# Side-chain substitutions in a minibinder against a Glycomyces thioredoxin

The target is a thiol-disulfide isomerase or thioredoxin from Glycomyces, possibly one domain of it: MRRAAAASIAALSLAALTACAEDAPEAGDGAGDPTWSVACAAGGTPIDGVGELELDCLGDGAPAAVGTDGKPLLVVLWATWCGPCQEEAPEIQAFYEAHGDQVGVLGVDTADSREAARWFAEDFALTYPSVSDPDEAIRIGLGIPALPGIAFVDADGTVAELVVEPGATTESLTATAESAFGLELP

The starting minibinder has 65 residues: MKMVRLKAKVVFLDDGELRTETIEFEMPEDELSYKRIVERAKEIVREKYRGRVIDFEYVKIEKVQ

Backbone model:
Amino acid sequence: MRRAAAASIAALSLAALTACAEDAPEAGDGAGDPTWSVACAAGGTPIDGVGELELDCLGDGAPAAVGTDGKPLLVVLWATWCGPCQEEAPEIQAFYEAHGDQVGVLGVDTADSREAARWFAEDFALTYPSVSDPDEAIRIGLGIPALPGIAFVDADGTVAELVVEPGATTESLTATAESAFGLELP
Amino acid sequence: MKMVRLKAKVVFLDDGELRTETIEFEMPEDELSYKRIVERAKEIVREKYRGRVIDFEYVKIEKVQ
């Protein structure tokens, strides 16, 4: 009978170190530690004017089809360097917290670095998903002349309303969504 | 303490005339937030343009390394 106990101890030590590395946050784009990682749901229905489009999810970097998925959607164009977008972000977040089960929100980070946008989303405590759109494909497809811009998209991909004036509030977003989608949002 | 290198574009009015400065700088990793990065970029431009009246239009963070 041979004693095999001494060889097992060294292998277990190396395996334990490898297992700890898998719990590290995904901060794979460079230096720093932006921990914001909100995933994007795939949208099955393309948006009129945008068409079939796939963009990287801002949070996790995975490809995401841009579209609706069984409910109306606010498509919110923003950038970290856009002052009015910064002012609107808390209002959009409050709308999402109140009504996200009935009306989706998709941010579109436009002409920005992904790392800067993730720090912005972290600082503003955003919980709605965003896609990265460095080439401004969504802005151009929707005919929006400048940031900010919000498209109110029906579940079938029809753009029911465009808001291109700055100064959106949770209350104005709610009223516009009720009118555009024929909903009651308490 | 790990230092993070940043590149930012700062757009501002220098006595009413539009100017752009692209700057590279470092910050400690544990001091990084969107607000602190933007404020550091503005401080660098304020120091470079000391004694002038400047108004910032925007700061765009272009790279984080």

The site combines helical target residues, including Gln86, Glu115, Ala116, Trp119, Phe120 and Asp123, with loops around Gly32, Trp81 and Ala111. The binder meets it with helix 1, strand 3 and nearby loops. All structures and binding effects here come from computation, and none is measured.

Each mutant is made from the working design, the best binder so far, and compared with it. Substitutions are always in the binder.

## p.Lys2Leu/p.Lys35Arg

Lys2 sits in a loop with no steady target contact, while Lys35 in helix 1 hydrogen-bonds through its backbone to target Asp123. The mutant scores below the starting design and has no reliable placement on the target. Arginine could make the same backbone bond, so the contacts do not explain the drop.

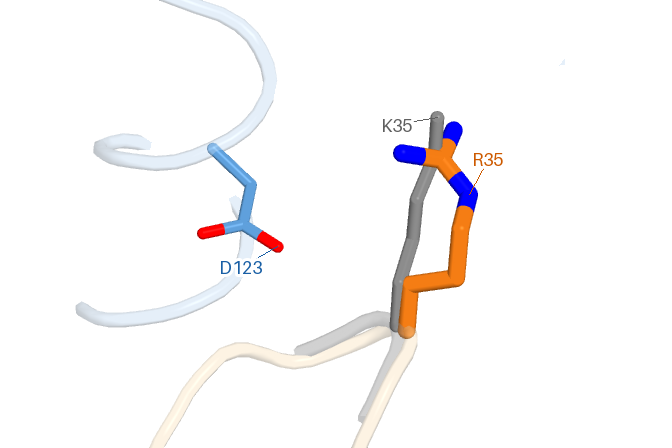
p.Lys35Arg overlaid on the earlier pose near target Asp123, with the old side chain gray, the new one orange and the target blue. These views use one predicted model apiece and draw its polar contacts as dashes; the discussion ignores those that don't recur across predictions.

## p.Tyr34Met/p.Ile37Ser

Both positions lie in helix 1. Tyr34 rests against target Thr80, Trp119, Phe120 and Asp123, hydrogen-bonds to Gln86 and the Thr80 backbone, and bonds to Asp123 through its own backbone. Binder Ile37 leans on target Trp119.

The modelled interaction gets weaker, and no clear pose emerges. Losing the aromatic ring, the hydrophobic bulk of isoleucine, or both probably leaves target Trp119 poorly covered.

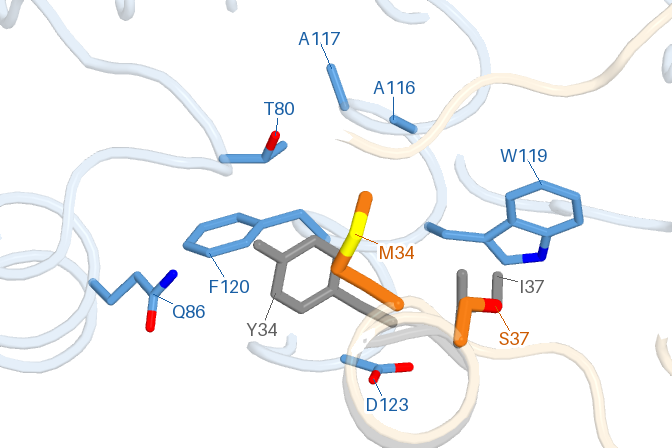
p.Tyr34Met/p.Ile37Ser on the earlier pose, near target Thr80, Gln86, Trp119, Phe120 and Asp123.

## p.Lys60Gly/p.Glu62Ser

In strand 3, Lys60 lies against target Trp81 and hydrogen-bonds to the target Ala111 backbone, while Glu62 only grazes target Ser113. This pair scores below the working design, with its position uncertain. Glycine removes the lysine side chain and may loosen the strand, though the serine could also contribute.

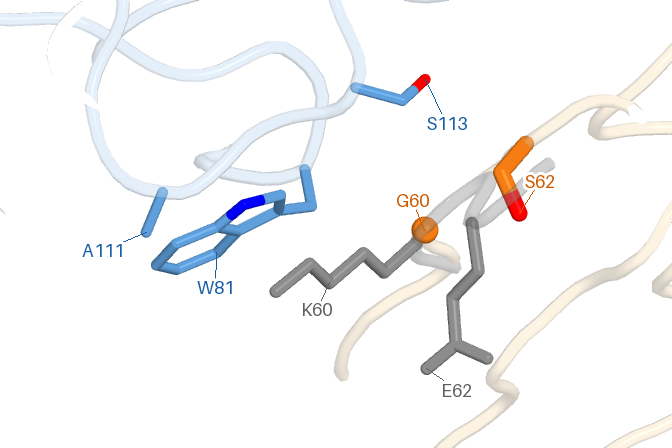
p.Lys60Gly/p.Glu62Ser on the earlier pose, with target Trp81, Ala111 and Ser113.

## p.Tyr34Ile/p.Lys60Tyr

Isoleucine replaces the ring beside target Trp119 and Phe120, and tyrosine replaces the lysine reaching target Trp81 and Ala111. The result is a weaker modelled interaction without a dependable pose. Isoleucine may cover too little surface, and a rigid tyrosine may not reproduce lysine's hydrogen bond.

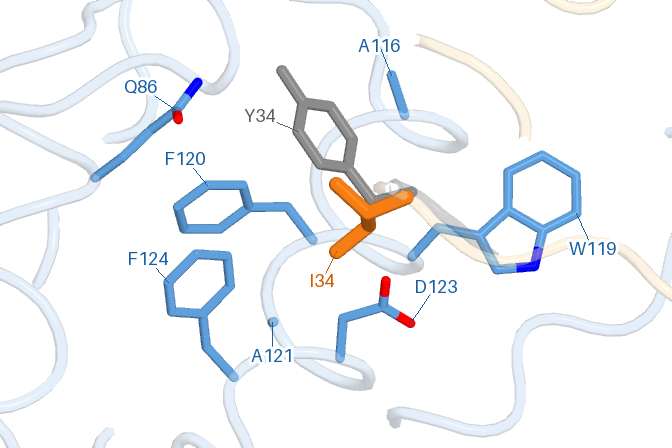
p.Tyr34Ile on the earlier pose, near target Gln86, Trp119, Phe120 and Phe124.

## p.Lys2Glu/p.Leu32Glu

Of these loop residues, Lys2 has no regular partner, while Leu32 touches target Gly32 and Trp119. The mutant scores below the working design, and its contacts cannot be assigned. One plausible cost is putting a carboxylate, which prefers water, against the target's indole ring.

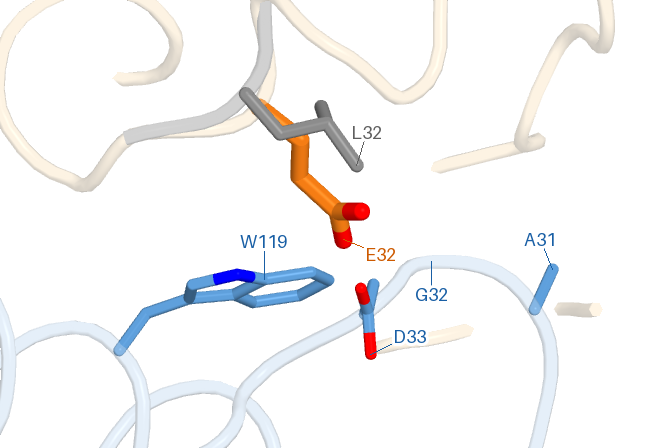
p.Leu32Glu on the earlier pose, with target Ala31, Gly32, Asp33 and Trp119.

## p.Tyr34Leu/p.Val59Leu

Tyr34 bridges target Thr80, Gln86 and the Trp119 helix, whereas Val59 in binder strand 3 just brushes target Trp81. Here the modelled interaction gets much weaker, and the binder finds no convincing placement. Like methionine and isoleucine, leucine is hydrophobic but lacks a broad, flat face, which position 34 may need. Each of those mutants carries a second substitution, however.

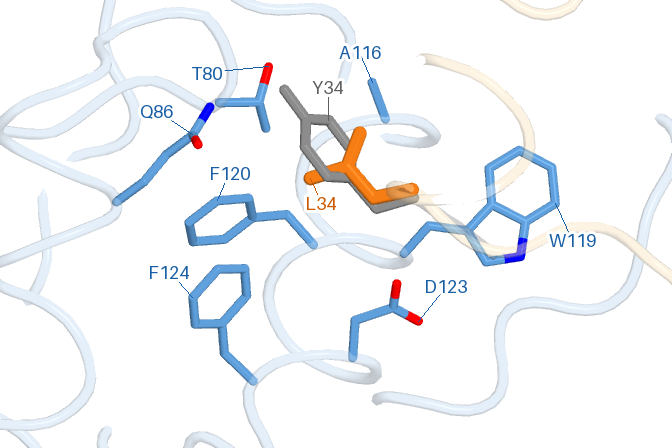
p.Tyr34Leu on the earlier pose, near target Thr80, Gln86, Trp119 and Phe120.

## p.Ile37Leu

Ile37, the helix 1 residue resting on target Trp119, becomes its isomer. This mutant scores below the working design, which remains the starting sequence. With no trustworthy pose the reason is uncertain, but the unchanged size suggests that side-chain shape matters here.

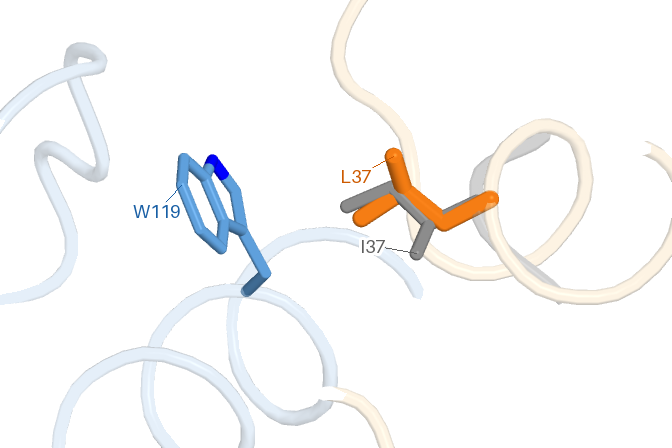
p.Ile37Leu on the earlier pose, beside target Trp119.

## p.Tyr34Trp/p.Val53Arg

Tyr34 combines aromatic packing with hydrogen bonds to target Thr80 and Gln86. Val53 is a loop residue without a consistent target contact. The modelled interaction gets much stronger, and both substitutions enter the working design.

Trp34 fits against target Thr80, Gln86, Trp119, Phe120 and now Phe124. It keeps the backbone bond to target Asp123 but gives up tyrosine's side-chain hydrogen bonds. Elsewhere, binder Leu6 gains contact with target Trp119, and binder Glu29 leaves target Gly32.

The larger ring probably fills this aromatic patch well enough to outweigh the lost bonds. Arg53 has no steady target contact, making Trp34 the likelier cause, but neither is tested alone.

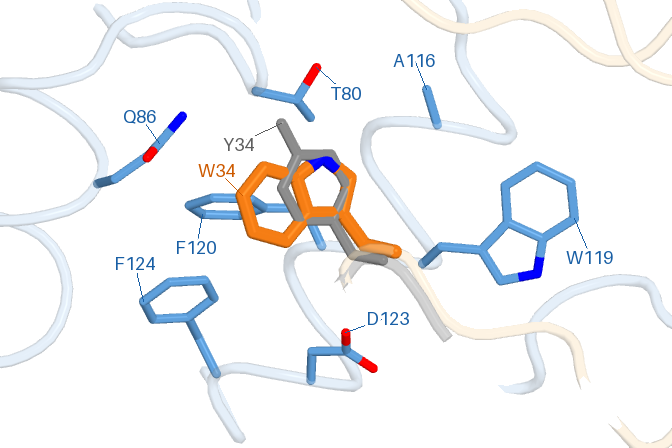
p.Tyr34Trp among target Thr80, Gln86, Trp119, Phe120, Asp123 and Phe124.

## p.Glu62Asn

Glu62 in strand 3 makes only glancing contact with target Ser113. The mutant scores far below the working design and cannot be placed reliably. So light a contact does not explain the loss. Asparagine's low strand preference or the missing negative charge might be responsible.

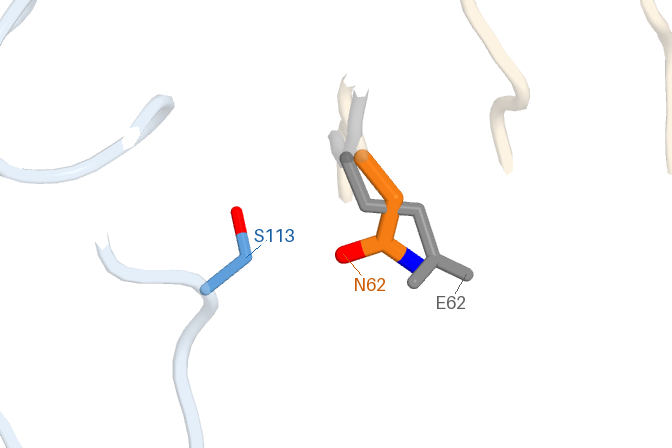
p.Glu62Asn on the earlier pose, beside target Ser113.

## p.Leu32Val

Loop residue Leu32, which touches target Gly32 and Trp119, is shortened. The mutant scores above the working design and replaces it. Val32 retains the contact with target Trp119 and drops the one with target Gly32. A compact hydrophobic side chain may let the loop settle against the indole with less crowding.

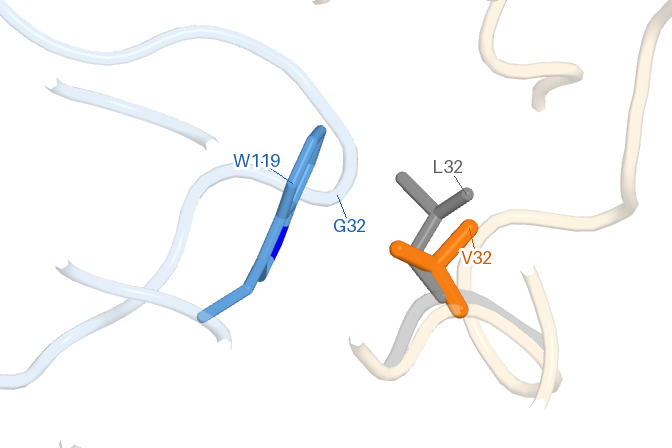
p.Leu32Val with target Gly32 and Trp119.

## p.Lys2Val/p.Val32Met

In the current working design, Lys2 touches target Ala31 and Val32 touches target Trp119. A much weaker modelled interaction follows, with no well-defined pose. Long, flexible methionine may fit poorly where valine suffices, although losing Lys2 could matter too.

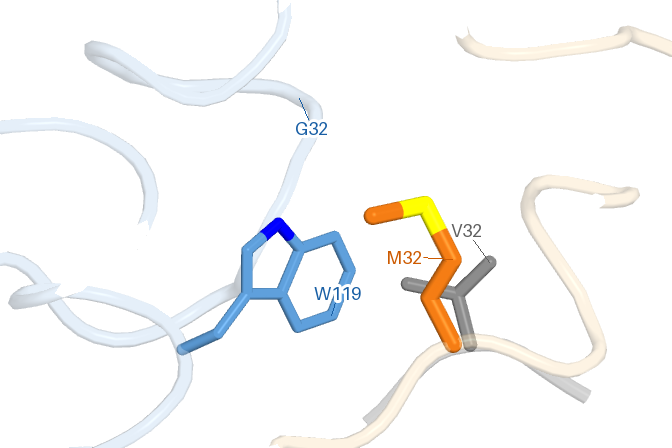
p.Val32Met with target Gly32 and Trp119.

## p.Lys60Arg

This substitution keeps the positive charge where Lys60 meets target Trp81 and the Ala111 backbone. It scores far below the working design, leaving the pose unresolved. Charge alone seems insufficient: lysine's slim chain and small amine may fit a geometry that arginine, tyrosine and glycine cannot.

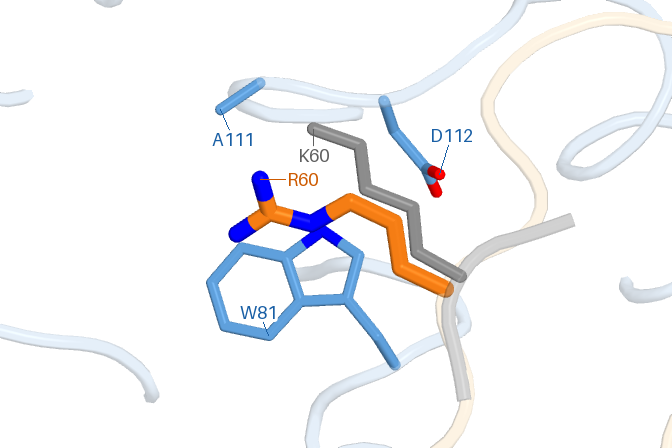
p.Lys60Arg with target Trp81, Ala111 and Asp112.

## p.Lys63Leu

Lys63 in strand 3 now forms a salt bridge with target Asp33, hydrogen-bonds to the target Ala31 backbone, and lies along target Glu115 and Trp119. With leucine, the modelled interaction gets weaker.

Leu63 makes no lasting contact, and binder Ile61 loses its backbone bond to target Ser113. Lysine probably suits this acidic edge because it offers both a hydrocarbon stem for packing and a positive tip.

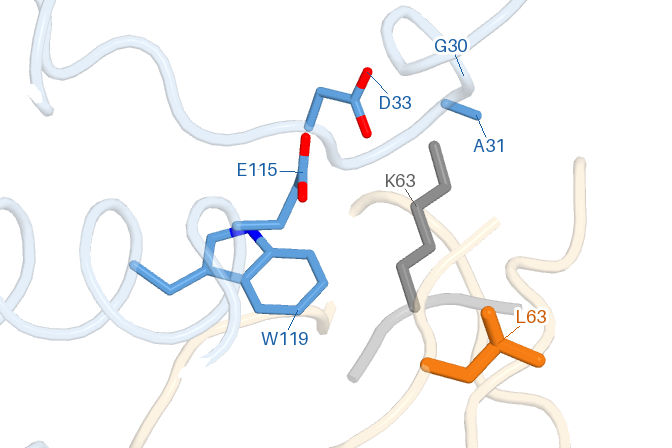
p.Lys63Leu near target Ala31, Asp33, Glu115 and Trp119.

## p.Glu29Tyr/p.Val32Ile

Loop residues Glu29 and Val32 contact target Ala31 and Trp119, respectively. The pair scores below the working design. Tyr29 now meets target Gly32, while Ile32 stays on target Trp119. Extra bulk at binder position 32 may be unhelpful, consistent with valine's advantage over leucine, but the tyrosine's effect cannot be separated out.

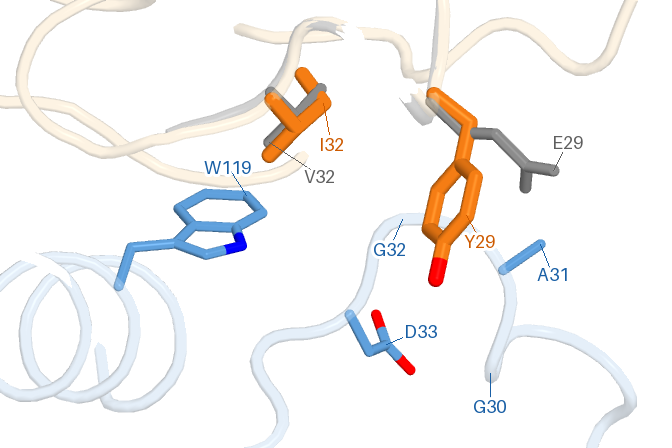
p.Glu29Tyr/p.Val32Ile near target Ala31, Gly32, Asp33 and Trp119.

## p.Ile37Phe/p.Ile61Gln

Ile37 sits against target Trp119. Ile61 in strand 3 touches target Ala116 and bonds through its backbone to target Ser113. The modelled interaction becomes much weaker.

The binder shifts, with Phe37 still on target Trp119. Gln61 hydrogen-bonds to target Ser113, Glu115 and the Ala116 backbone, and contacts Ala116 and Trp119. Meanwhile, binder Lys63 loses its salt bridge to target Asp33 and its packing with Glu115 and Trp119. The new bonds apparently do not repay what the shift costs.

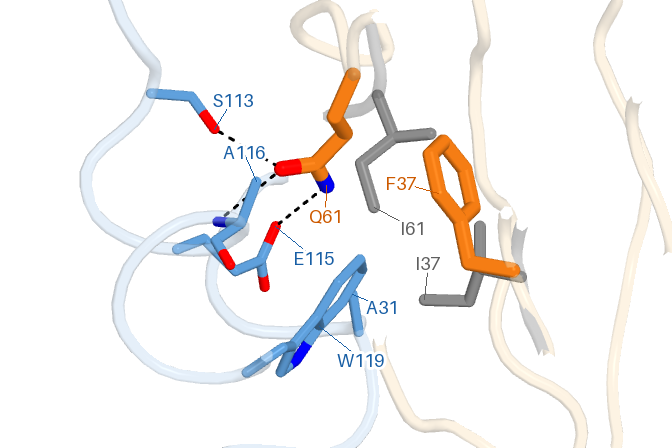
p.Ile37Phe/p.Ile61Gln with the old binder laid onto the new pose, near target Ser113, Glu115, Ala116 and Trp119.

## The final design and what the target wants

The best design carries p.Leu32Val/p.Tyr34Trp/p.Val53Arg and scores far above the start: MKMVRLKAKVVFLDDGELRTETIEFEMPEDEVSWKRIVERAKEIVREKYRGRRIDFEYVKIEKVQ

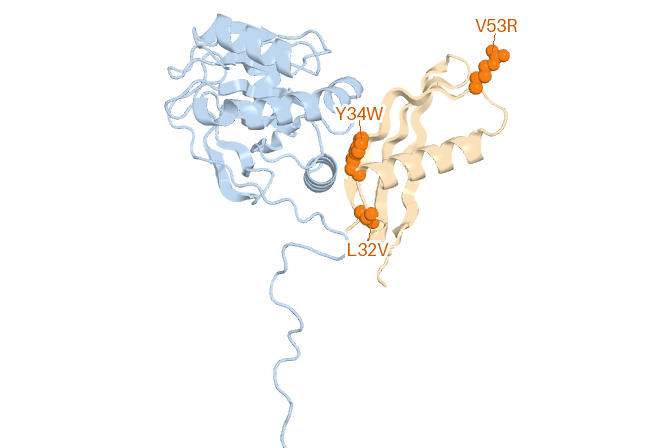
The final complex, with the target pale blue, the binder pale orange and side chains that differ from the start as orange spheres.

The predictions favor a closely fitted hydrophobic cluster around target Trp119. On the binder, that means a large aromatic at position 34, with tryptophan reaching target Phe120 and Phe124, supported by compact Val32, Ile37 and Leu6. The backbone at binder positions 34 and 35 holds target Asp123.

Along strand 3, they favor lysine at position 60, toward target Trp81 and Ala111, and at position 63, toward target Asp33. Binder Tyr58 and Ile61 add packing against target Trp81 and Ala116, respectively, and binder Glu62 is worth keeping despite its marginal contact.

Single substitutions argue against Leu37, Arg60, Asn62 and Leu63 in the binder, so even conservative swaps can lower predicted binding. Paired substitutions suggest, less firmly, avoiding nonaromatic residues at position 34, long or charged ones at 32, and changes at 37 and 61 that move the binder and disengage Lys63.